Tuning a nanobody against a bacterial cytidylyltransferase

The target is 2-C-methyl-D-erythritol 4-phosphate cytidylyltransferase, a bacterial enzyme of isoprenoid precursor synthesis. The site centres on a helix and a neighbouring loop, with both charged and hydrophobic side chains. Every structure and effect described here comes from computational prediction, not measurement.

Target sequence: MSTSPEVPMSKVTVLIPAAGMGRRMGKAVAKQFLPLGDKPMLAHTLLAFQRTSEIDEIIPILSREDMEGCLRDIIEQYHITKVRTLVVGGKERQDSVMNGLQKLEKDASVVLVHDGVRPFVTPDMIRESIEPARKGECIAVGVPLKDTVKEVDDKQLVRHTLERSRLWAIQTPQAFPVKILKRAYEESYKHHVYGTDDATLVERAGGTVRVIMGSYENIKITTPEDLILAEEILKRR

Starting nanobody, 115 residues: QLQLVESGGGLVQAGGSMRLSCAASRNIKYSDTGWHRQAPGKQRELVAKIFIRSTDYADSVKGRFTISRDNTKNTVYLQMNSLKVEDTAVYYCAAEFIKDGEIYWGQGTQVTVSS

A model of the two together, with the target as the first chain:
């Protein structure tokens, strides 16, 4: 009768900031709720994690006014059973993620952060980010940049061309040991540091982040032009 | 308006079990719903709450009490096992709606645990 306890040894939880505004899309409806094919954009995102066996829990982070609609029209409608709770977002993306970190269960050992408006993440991409994080690594998915990148000054004069062969466009998911990400977030508020992604906060706290291959189709949908492209990507899948 | 009606309270012997029910007059599926209790001379304290699949319990009741919800009946339950004299209190149902943060309270039901 000497068997392991039934309590999970460790959990993998994804935080999905989706309290974003629809400002760039010019719509009254927040962009993550806009249709993409036959379902809302956020539904595609949540289903990718729902279908990934290595994900134990999903925590969407929403504005208060969006929570009931998301529960009814997305989570219930598409049977997204890994959603344990919802979290109210903050002023900035970083504040939203901080709110989500505070709701992690004590047995969560790996946390992913993934933009709600990146509906084309795949189970393989998610799994490949999780495995190194279980071993203590901090992971971001990304793709090599294709365009030449210039650094410009306040007058938009080119100062120099960056070496493209060493540059990557960073995406999500980003995966971390829970303790490392929580510490990075605590340090960021102590020193008033804000970043555009979670990996930046880990780097500034002295951590090392490794980039793994994402997909050029794993776009962040922020403009009407992005939505047109997203519809074409969806047709090919 | 939301009305919450508790039932199932009464007298029970220490070590016994009891189930409280809270019937809501309208849908509580999208609310943070739970139970609080107030013992004589003490402040009202959270006992258990449920939102979607997330449950939260006071340390003093973990492992003994279980909160559940039946959305088809608009009813929240508190299963209380291994009751102690210290569990003696008036138990109140509460529901907080996401949309406005308004908290609705029931009238309370007395639970008395005799030694």
């Amino acid at each position: 009768m000497s068997t392991s306890p039934e309590v999970p040894m460790s959990k993998v939880t994804v935080l999905i900031p989706a309290a974003g505004m629809g400002r760039r899309m010019g719509k009254a409806v927040a962009k993550q709720f806009l249709p993409l094919g036959d379902k809302p954009m956020l539904a595609h995102t949540l289903l990718a994690f729902q279908r990934t066996s290595e994900i134990d829990e999903i925590i969407p982070i929403l504005s208060r006014e969006d929570m009931e609609g998301c529960l009814r029209d997305i989570i219930e409608q598409y049977h997204i059973t890994k959603v344990r709770t919802l979290v109210v977002g903050g002023k900035e993306r970083q504040d939203s993620v901080m709110n989500g970190l505070q709701k992690l269960e004590k047995d969560a050992s790996v946390v992913l952060v993934h933009d709600g408006v990146r509906p084309f993440v795949t189970p393989d991409m998610i799994r490949e980010s999780i495995e190194p994080a279980r071993k203590g690594e901090c992971i971001a998915v990304g793709v090599p940049l294709k365009d030449t990148v210039k650094e410009v000054d306040d007058k938009q004069l080119v100062r120099h061309t960056l070496e493209r062969s060493r540059l990557w466009a960073i995406q999500t998911p980003q995966a971390f040991p829970v303790k490392i990400l929580k510490r990075a977030y605590e340090e960021s508020y102590k020193h008033h540091v804000y970043g555009t992604d979670d990996a930046t906060l880990v780097e500034r706290a002295g951590g090392t982040v490794r980039v793994i291959m994402g997909s050029y189709e794993n776009i962040k949908i922020t403009t009407p032009e992005d939505l047109i492209l997203a519809e074409e990507i969806l047709k090919r899948r | 308006q939301l009305q919450l009606v508790e039932s199932g309270g009464g007298l029970v012997q220490a070590g016994g079990s009891m189930r409280l029910s809270c019937a809501a007059s309208r849908n509580i599926k999208y609310s943070d719903t739970g139970w609080h209790r107030q013992a004589p001379g003490k402040q009202r304290e959270l006992v258990a709450k449920i939102f979607i699949r997330s449950t939260d319990y006071a340390d003093s009741v973990k492992g003994r009490f279980t909160i559940s919800r039946d959305n088809t009946k608009n009813t929240v339950y508190l299963q209380m096992n291994s009751l102690k004299v210290e569990d003696t209190a008036v138990y109140y149902c509460a529901a907080e709606f996401i949309k406005d943060g308004e908290i609705y309270w029931g009238q309370g039901t007395q639970v008395t645990v005799s030694s």

Numbering is sequential along each chain rather than by an antibody scheme. Each mutant changes the parent sequence, meaning the best binder so far.

How does I98F/K99S alter the interaction? In the binder's CDR3, Ile98 rests on target Met67 and makes a backbone hydrogen bond to Arg64, while Lys99 grazes target Arg64 and Glu68. The predicted interaction is about the same, so the parent sequence stays. Phe98 lies against target Arg64 and Met67, and Ser99 hydrogen bonds to Glu68, but gains and losses across the interface may cancel.

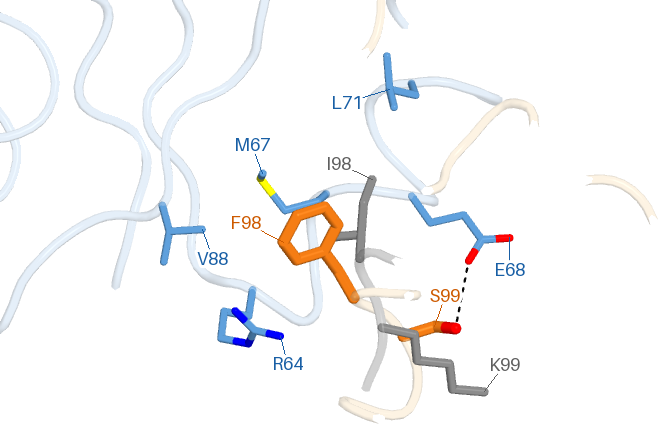
I98F/K99S near target Arg64, Met67 and Glu68, with old side chains gray, new ones orange and target residues blue. The close-ups each come from a single predicted structure, whose polar contacts are dashed; the text follows the consensus of the predictions, so the two can differ.

Is F51L/S54N likely to strengthen binding? In CDR2, Phe51 contacts target Leu71 and Leu86, and Ser54 hydrogen bonds to target Arg84. Yes, the prediction improves, and both changes are kept. In a shifted pose, Leu51 meets target Leu71 and Thr85, while Asn54 rests on target Thr81 and bonds to the backbone of Ile80 and Val83. An amide can both donate and accept hydrogen bonds, which may suit this loop, though either change could be responsible.

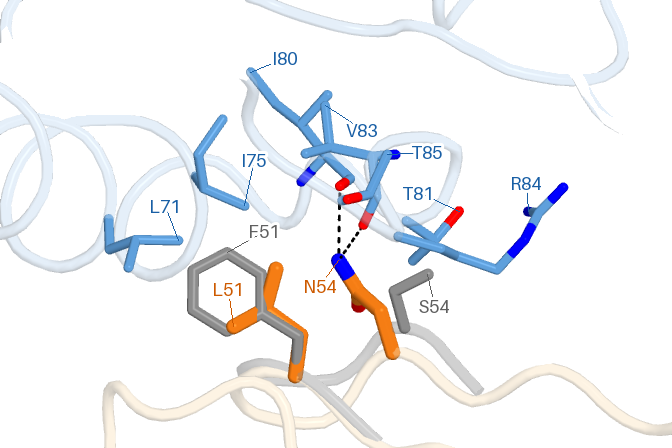
F51L/S54N near target Leu71, Ile80 and Val83, with the old binder overlaid on the new pose.

Which way does I98F/D100E move binding? Binder Ile98 now contacts target Leu71 as well as Arg64 and Met67, and Asp100 brushes Arg64. Predicted binding goes down, and the mutant is dropped. Phe98 meets target Arg64 and Met67, but the pose shifts and neither it nor binder Leu51 holds Leu71, a plausible cost.

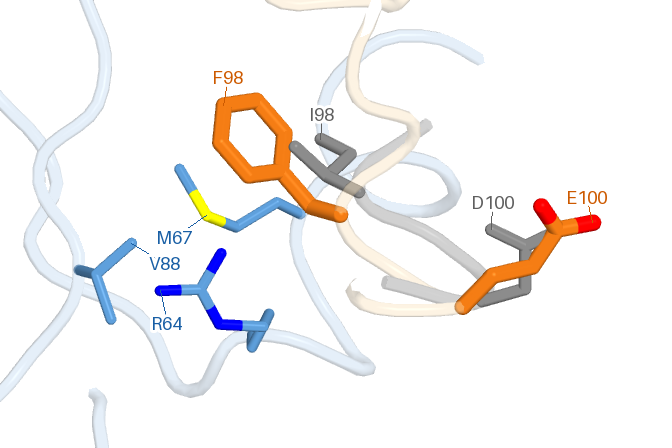
I98F/D100E near target Arg64 and Met67, with the old binder overlaid on the new pose.

Does Y30L/I52Y gain or lose affinity? In CDR1, Tyr30 lies along target Glu68, Leu71 and Arg72 and hydrogen bonds to Glu76; binder Ile52 contacts Leu71 and Glu76. It loses a great deal of predicted affinity, and the binder cannot be placed reliably. Leucine lacks tyrosine's ring and hydroxyl, and Tyr52 may crowd the target helix.

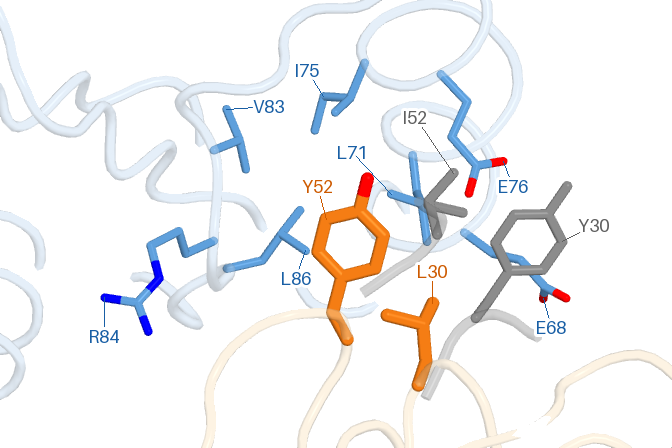
Y30L/I52Y beside target Glu68, Leu71 and Glu76.

What does K29H/L51T do to the interaction? Binder Lys29 forms a salt bridge with target Glu76, and Leu51 sits against target Leu71 and Thr85. The modelled interaction is greatly diminished, with no dependable pose. Mostly neutral histidine probably gives up the charge pairing, and threonine offers less hydrophobic surface.

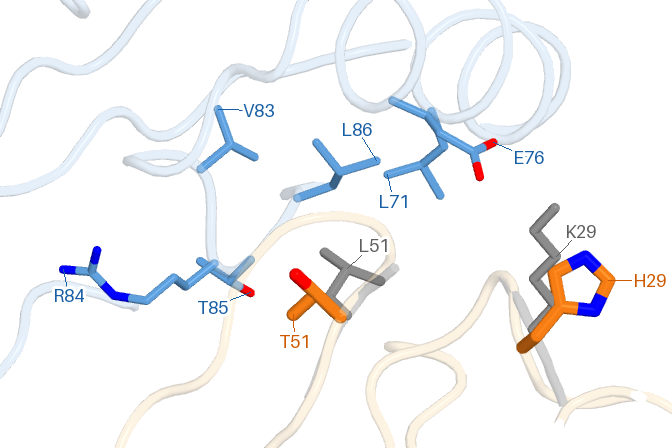
K29H/L51T, overlaid on the earlier pose, near target Leu71, Glu76 and Thr85.

Should K29R/D100E tighten binding? It replaces the lysine paired with target Glu76 and the aspartate skimming target Arg64. No, it is predicted to weaken it. Arg29 keeps the salt bridge and Glu100 makes a backbone hydrogen bond to Arg64. Binder Leu51 leaves target Thr85, but the contacts do not clearly explain the decline.

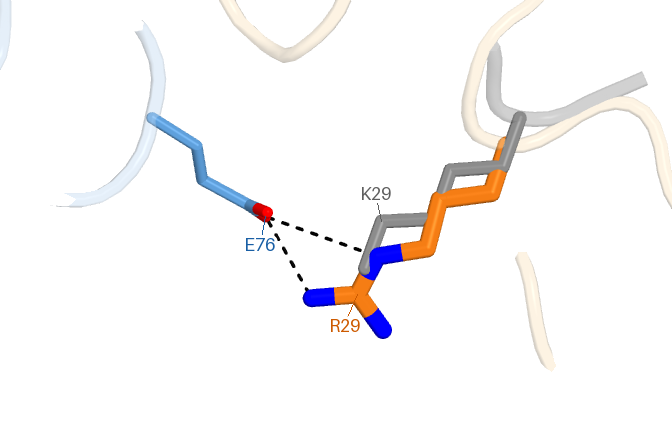
K29R beside target Glu76.

In which direction does K49D/D100S take binding? Binder Lys49 only grazes target Arg84 and Thr85, as Asp100 does Arg64. Computed binding falls steeply, and the pose becomes uncertain. Such faint contacts explain little, although reversing the charge at position 49 might repel target Glu105.

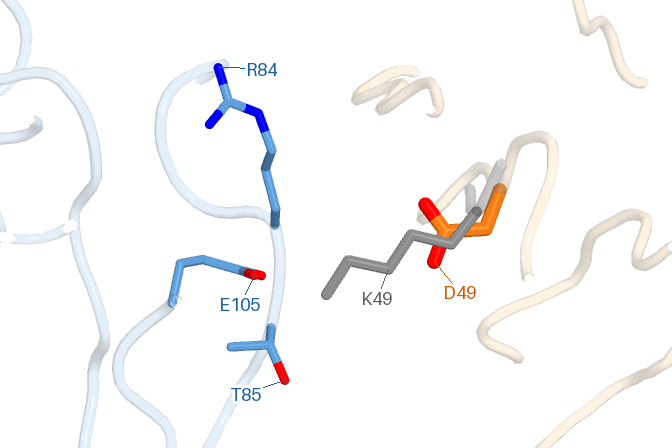
K49D near target Arg84, Thr85 and Glu105.

Is affinity gained or lost with D32N/I98F? Binder Asp32 hardly reaches target Arg84 and Thr85, while Ile98 contacts target Arg64, Met67 and Leu71. The mutant gains predicted affinity and becomes the parent sequence. Asn32 hydrogen bonds to the backbone of target Arg84. Phe98 keeps isoleucine's contacts and adds target Thr85 and Leu86, spanning helix and loop. Since earlier mutants containing I98F did not improve, the ring's value may depend on its partners.

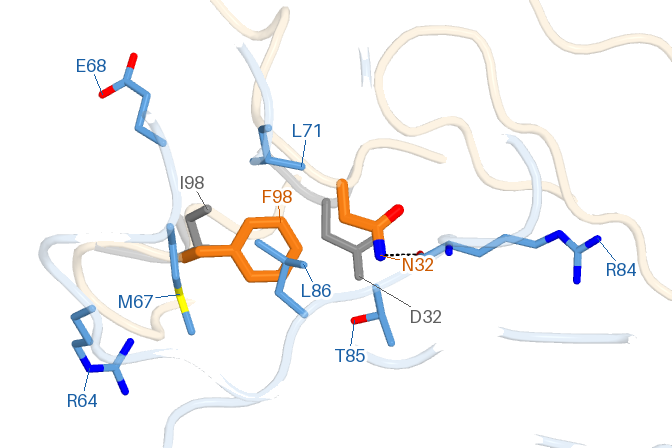
D32N/I98F among target Met67, Leu71, Arg84 and Leu86.

How does F97V/K99S affect the interaction? Binder Phe97 has no lasting target contact, and Lys99 now forms a salt bridge with target Glu68. The predicted interaction is enhanced, and both changes carry forward. Val97 also has no lasting contact and Ser99 merely brushes target Arg64, so the contacts do not explain the gain.

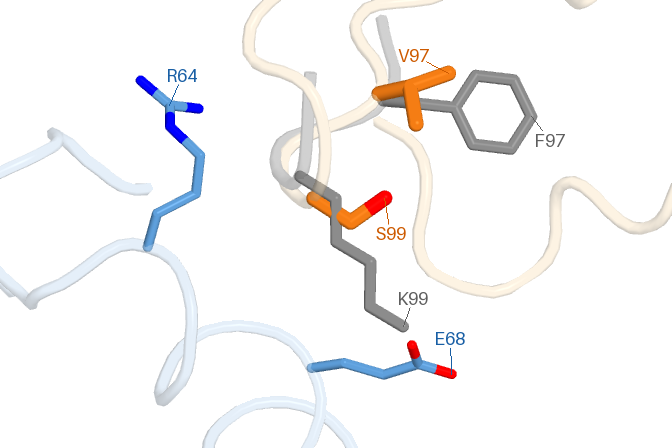
F97V/K99S near target Arg64 and Glu68.

Is Y30P/D100L likely to bind more strongly? Binder Tyr30 covers target Leu71 and Arg72 and bonds to Glu76, while Asp100 skims target Arg64. No, predicted binding is far weaker, and no trustworthy pose emerges. Proline removes the aromatic ring and hydroxyl and may distort CDR1, though Leu100 could contribute.

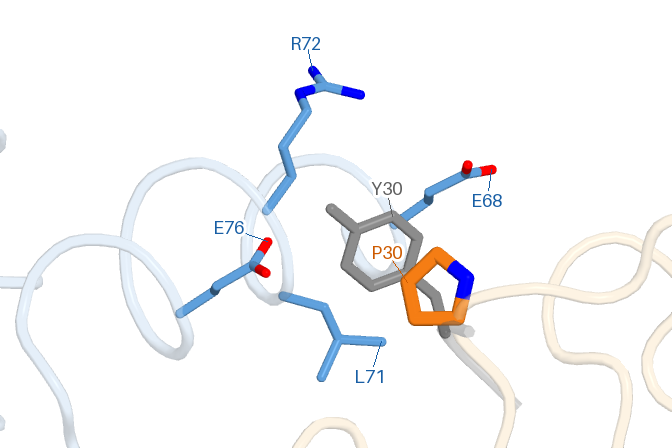
Y30P, overlaid on the earlier pose, near target Leu71, Arg72 and Glu76.

Does binding move up or down with N32Y/N54S? Both binder asparagines bond to the target backbone, Asn32 at Arg84 and Asn54 at Ile80 and Val83. Modelled binding drops sharply. The pose shifts, Tyr32 scarcely reaches target Thr85 and Leu86, Ser54 bonds to target Arg84, and binder Leu51 loses Leu71. The two amides probably help align the binder along the loop.

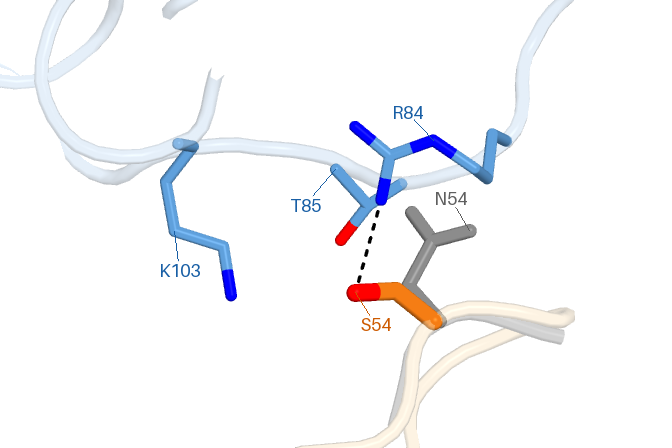
N54S near target Arg84 and Thr85, with the old binder overlaid on the new pose.

Does R53K/D100E raise or lower affinity? Binder Arg53 hydrogen bonds to target His79, and Asp100 grazes target Arg64. Predicted affinity rises, making this the parent sequence. Lys53 has no persistent contact, Glu100 still only grazes Arg64, and binder Phe98 picks up target Thr85 again. The cause is unclear, especially as D100E also appears in two mutants that fare worse.

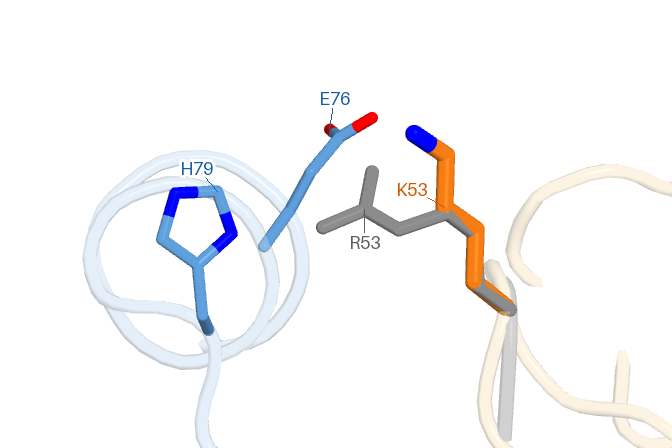
R53K near target Glu76 and His79.

How does the interaction respond to Y30F/N32H? Binder Tyr30 rests on target Leu71 and Arg72 and bonds to Glu76, and Asn32 bonds to the target backbone at Arg84. The computed interaction is greatly diminished. Phe30 still lies on the helix and His32 keeps the backbone bond, but the bond to Glu76 is gone. This suggests that the hydroxyl matters, although the bulkier histidine may share the blame.

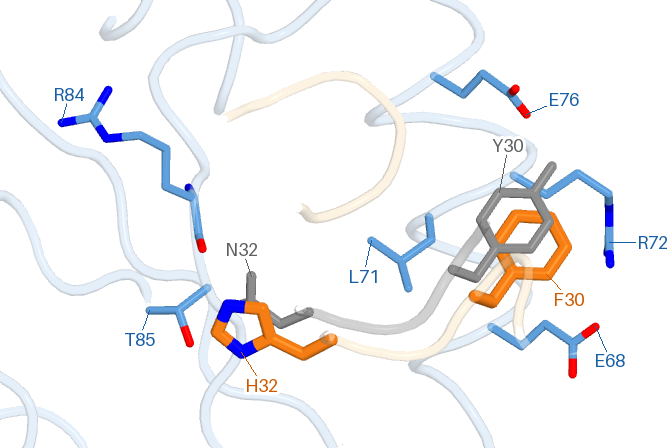
Y30F/N32H beside target Leu71, Arg72, Glu76 and Arg84.

Would F98D/S99T strengthen binding? Binder Phe98 covers target Met67, Leu71, Thr85 and Leu86, and Ser99 lightly touches target Arg64. No, binding is expected to be much weaker, and the binder's placement is unreliable. Burying a charged aspartate in this largely hydrophobic patch is probably costly.

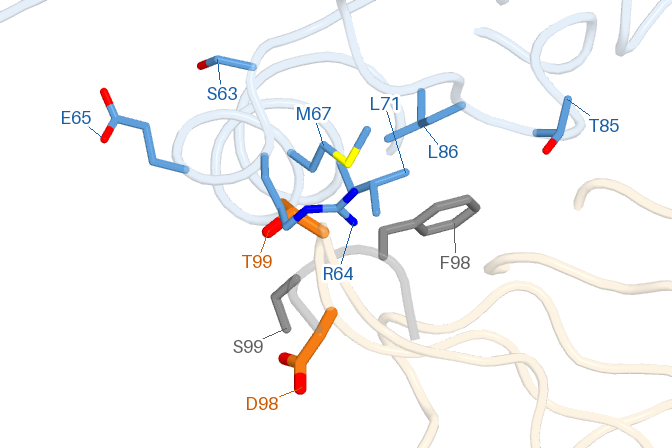
F98D/S99T, overlaid on the earlier pose, near target Arg64, Met67, Leu71 and Leu86.

Which way does binding go with N32G/F98V? It replaces the amide bonded to target Arg84 and the ring spanning helix and loop. Predicted binding deteriorates. Gly32 makes no stable contact, and Val98 keeps target Arg64, Met67 and Leu71 but misses Thr85 and Leu86. Both residues seem too small to reach the loop.

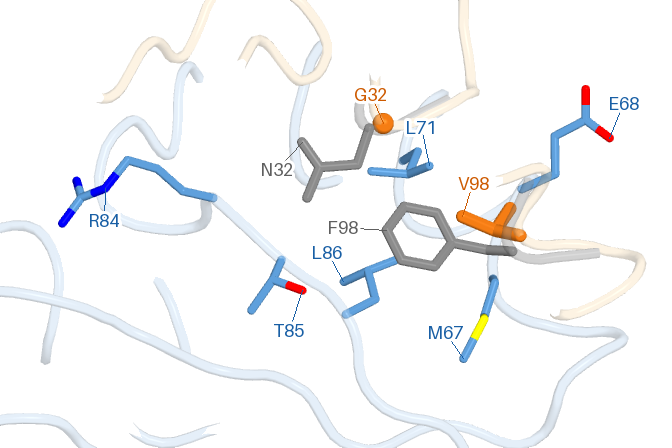
N32G/F98V among target Met67, Leu71, Arg84 and Leu86.

Does S99Q/G101Y gain or lose affinity? Binder Ser99 and Gly101 each only brush target Arg64. It loses heavily in predicted affinity. Gln99 skims target Arg64 and Glu68, and Tyr101 leans on Arg64. These contacts do not account for the loss; perhaps CDR3 needs glycine's flexibility.

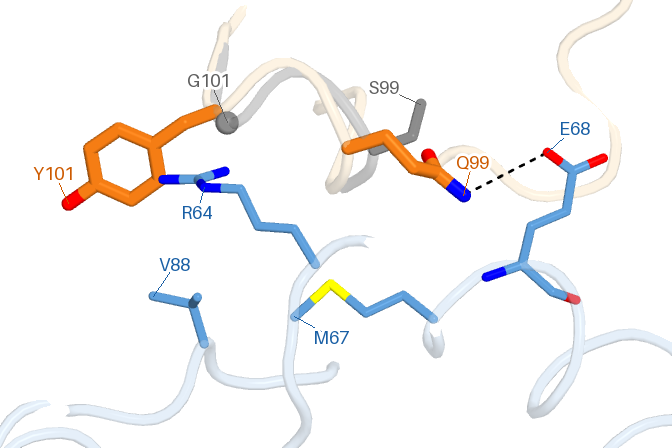
S99Q/G101Y near target Arg64, Met67 and Glu68.

The best design combines D32N/F51L/R53K/S54N/F97V/I98F/K99S/D100E. It is predicted to bind far better than the start, with a confidently modelled interface.

Final sequence: QLQLVESGGGLVQAGGSMRLSCAASRNIKYSNTGWHRQAPGKQRELVAKILIKNTDYADSVKGRFTISRDNTKNTVYLQMNSLKVEDTAVYYCAAEVFSEGEIYWGQGTQVTVSS

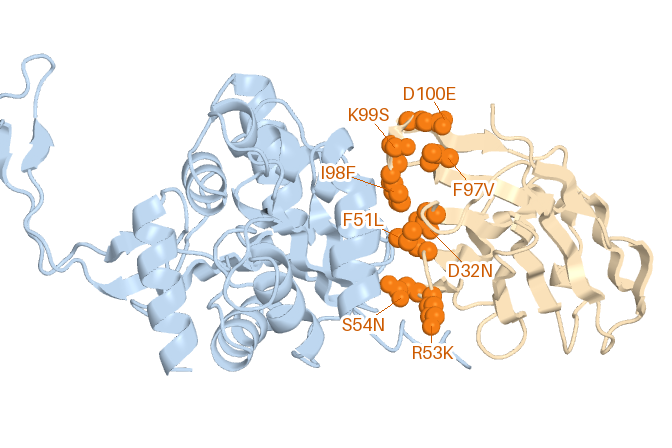
The final complex, with the target pale blue, the binder pale orange and side chains that differ from the start as orange spheres.

What does this target want from a binder? The predictions favor hydrophobic cover around target Leu71, supplied by binder Tyr30, Leu51, Ile52 and Phe98, with a ring at 98 large enough to span target Met67 and Leu86. They favor meeting target Glu76 with the charge of Lys29 and the hydroxyl of Tyr30, and the target loop's backbone with compact amides at binder positions 32 and 54. Binder Asp56 and Glu96 add salt bridges to target Arg84 and Lys103, though neither position is varied.

Because the changes come in pairs, advice on single positions is inferred. Still, the predictions argue against replacing binder Lys29, Tyr30 or either of those asparagines, putting a small or charged residue at 98, reversing the charge at 49, or adding bulk at 99 and 101 together.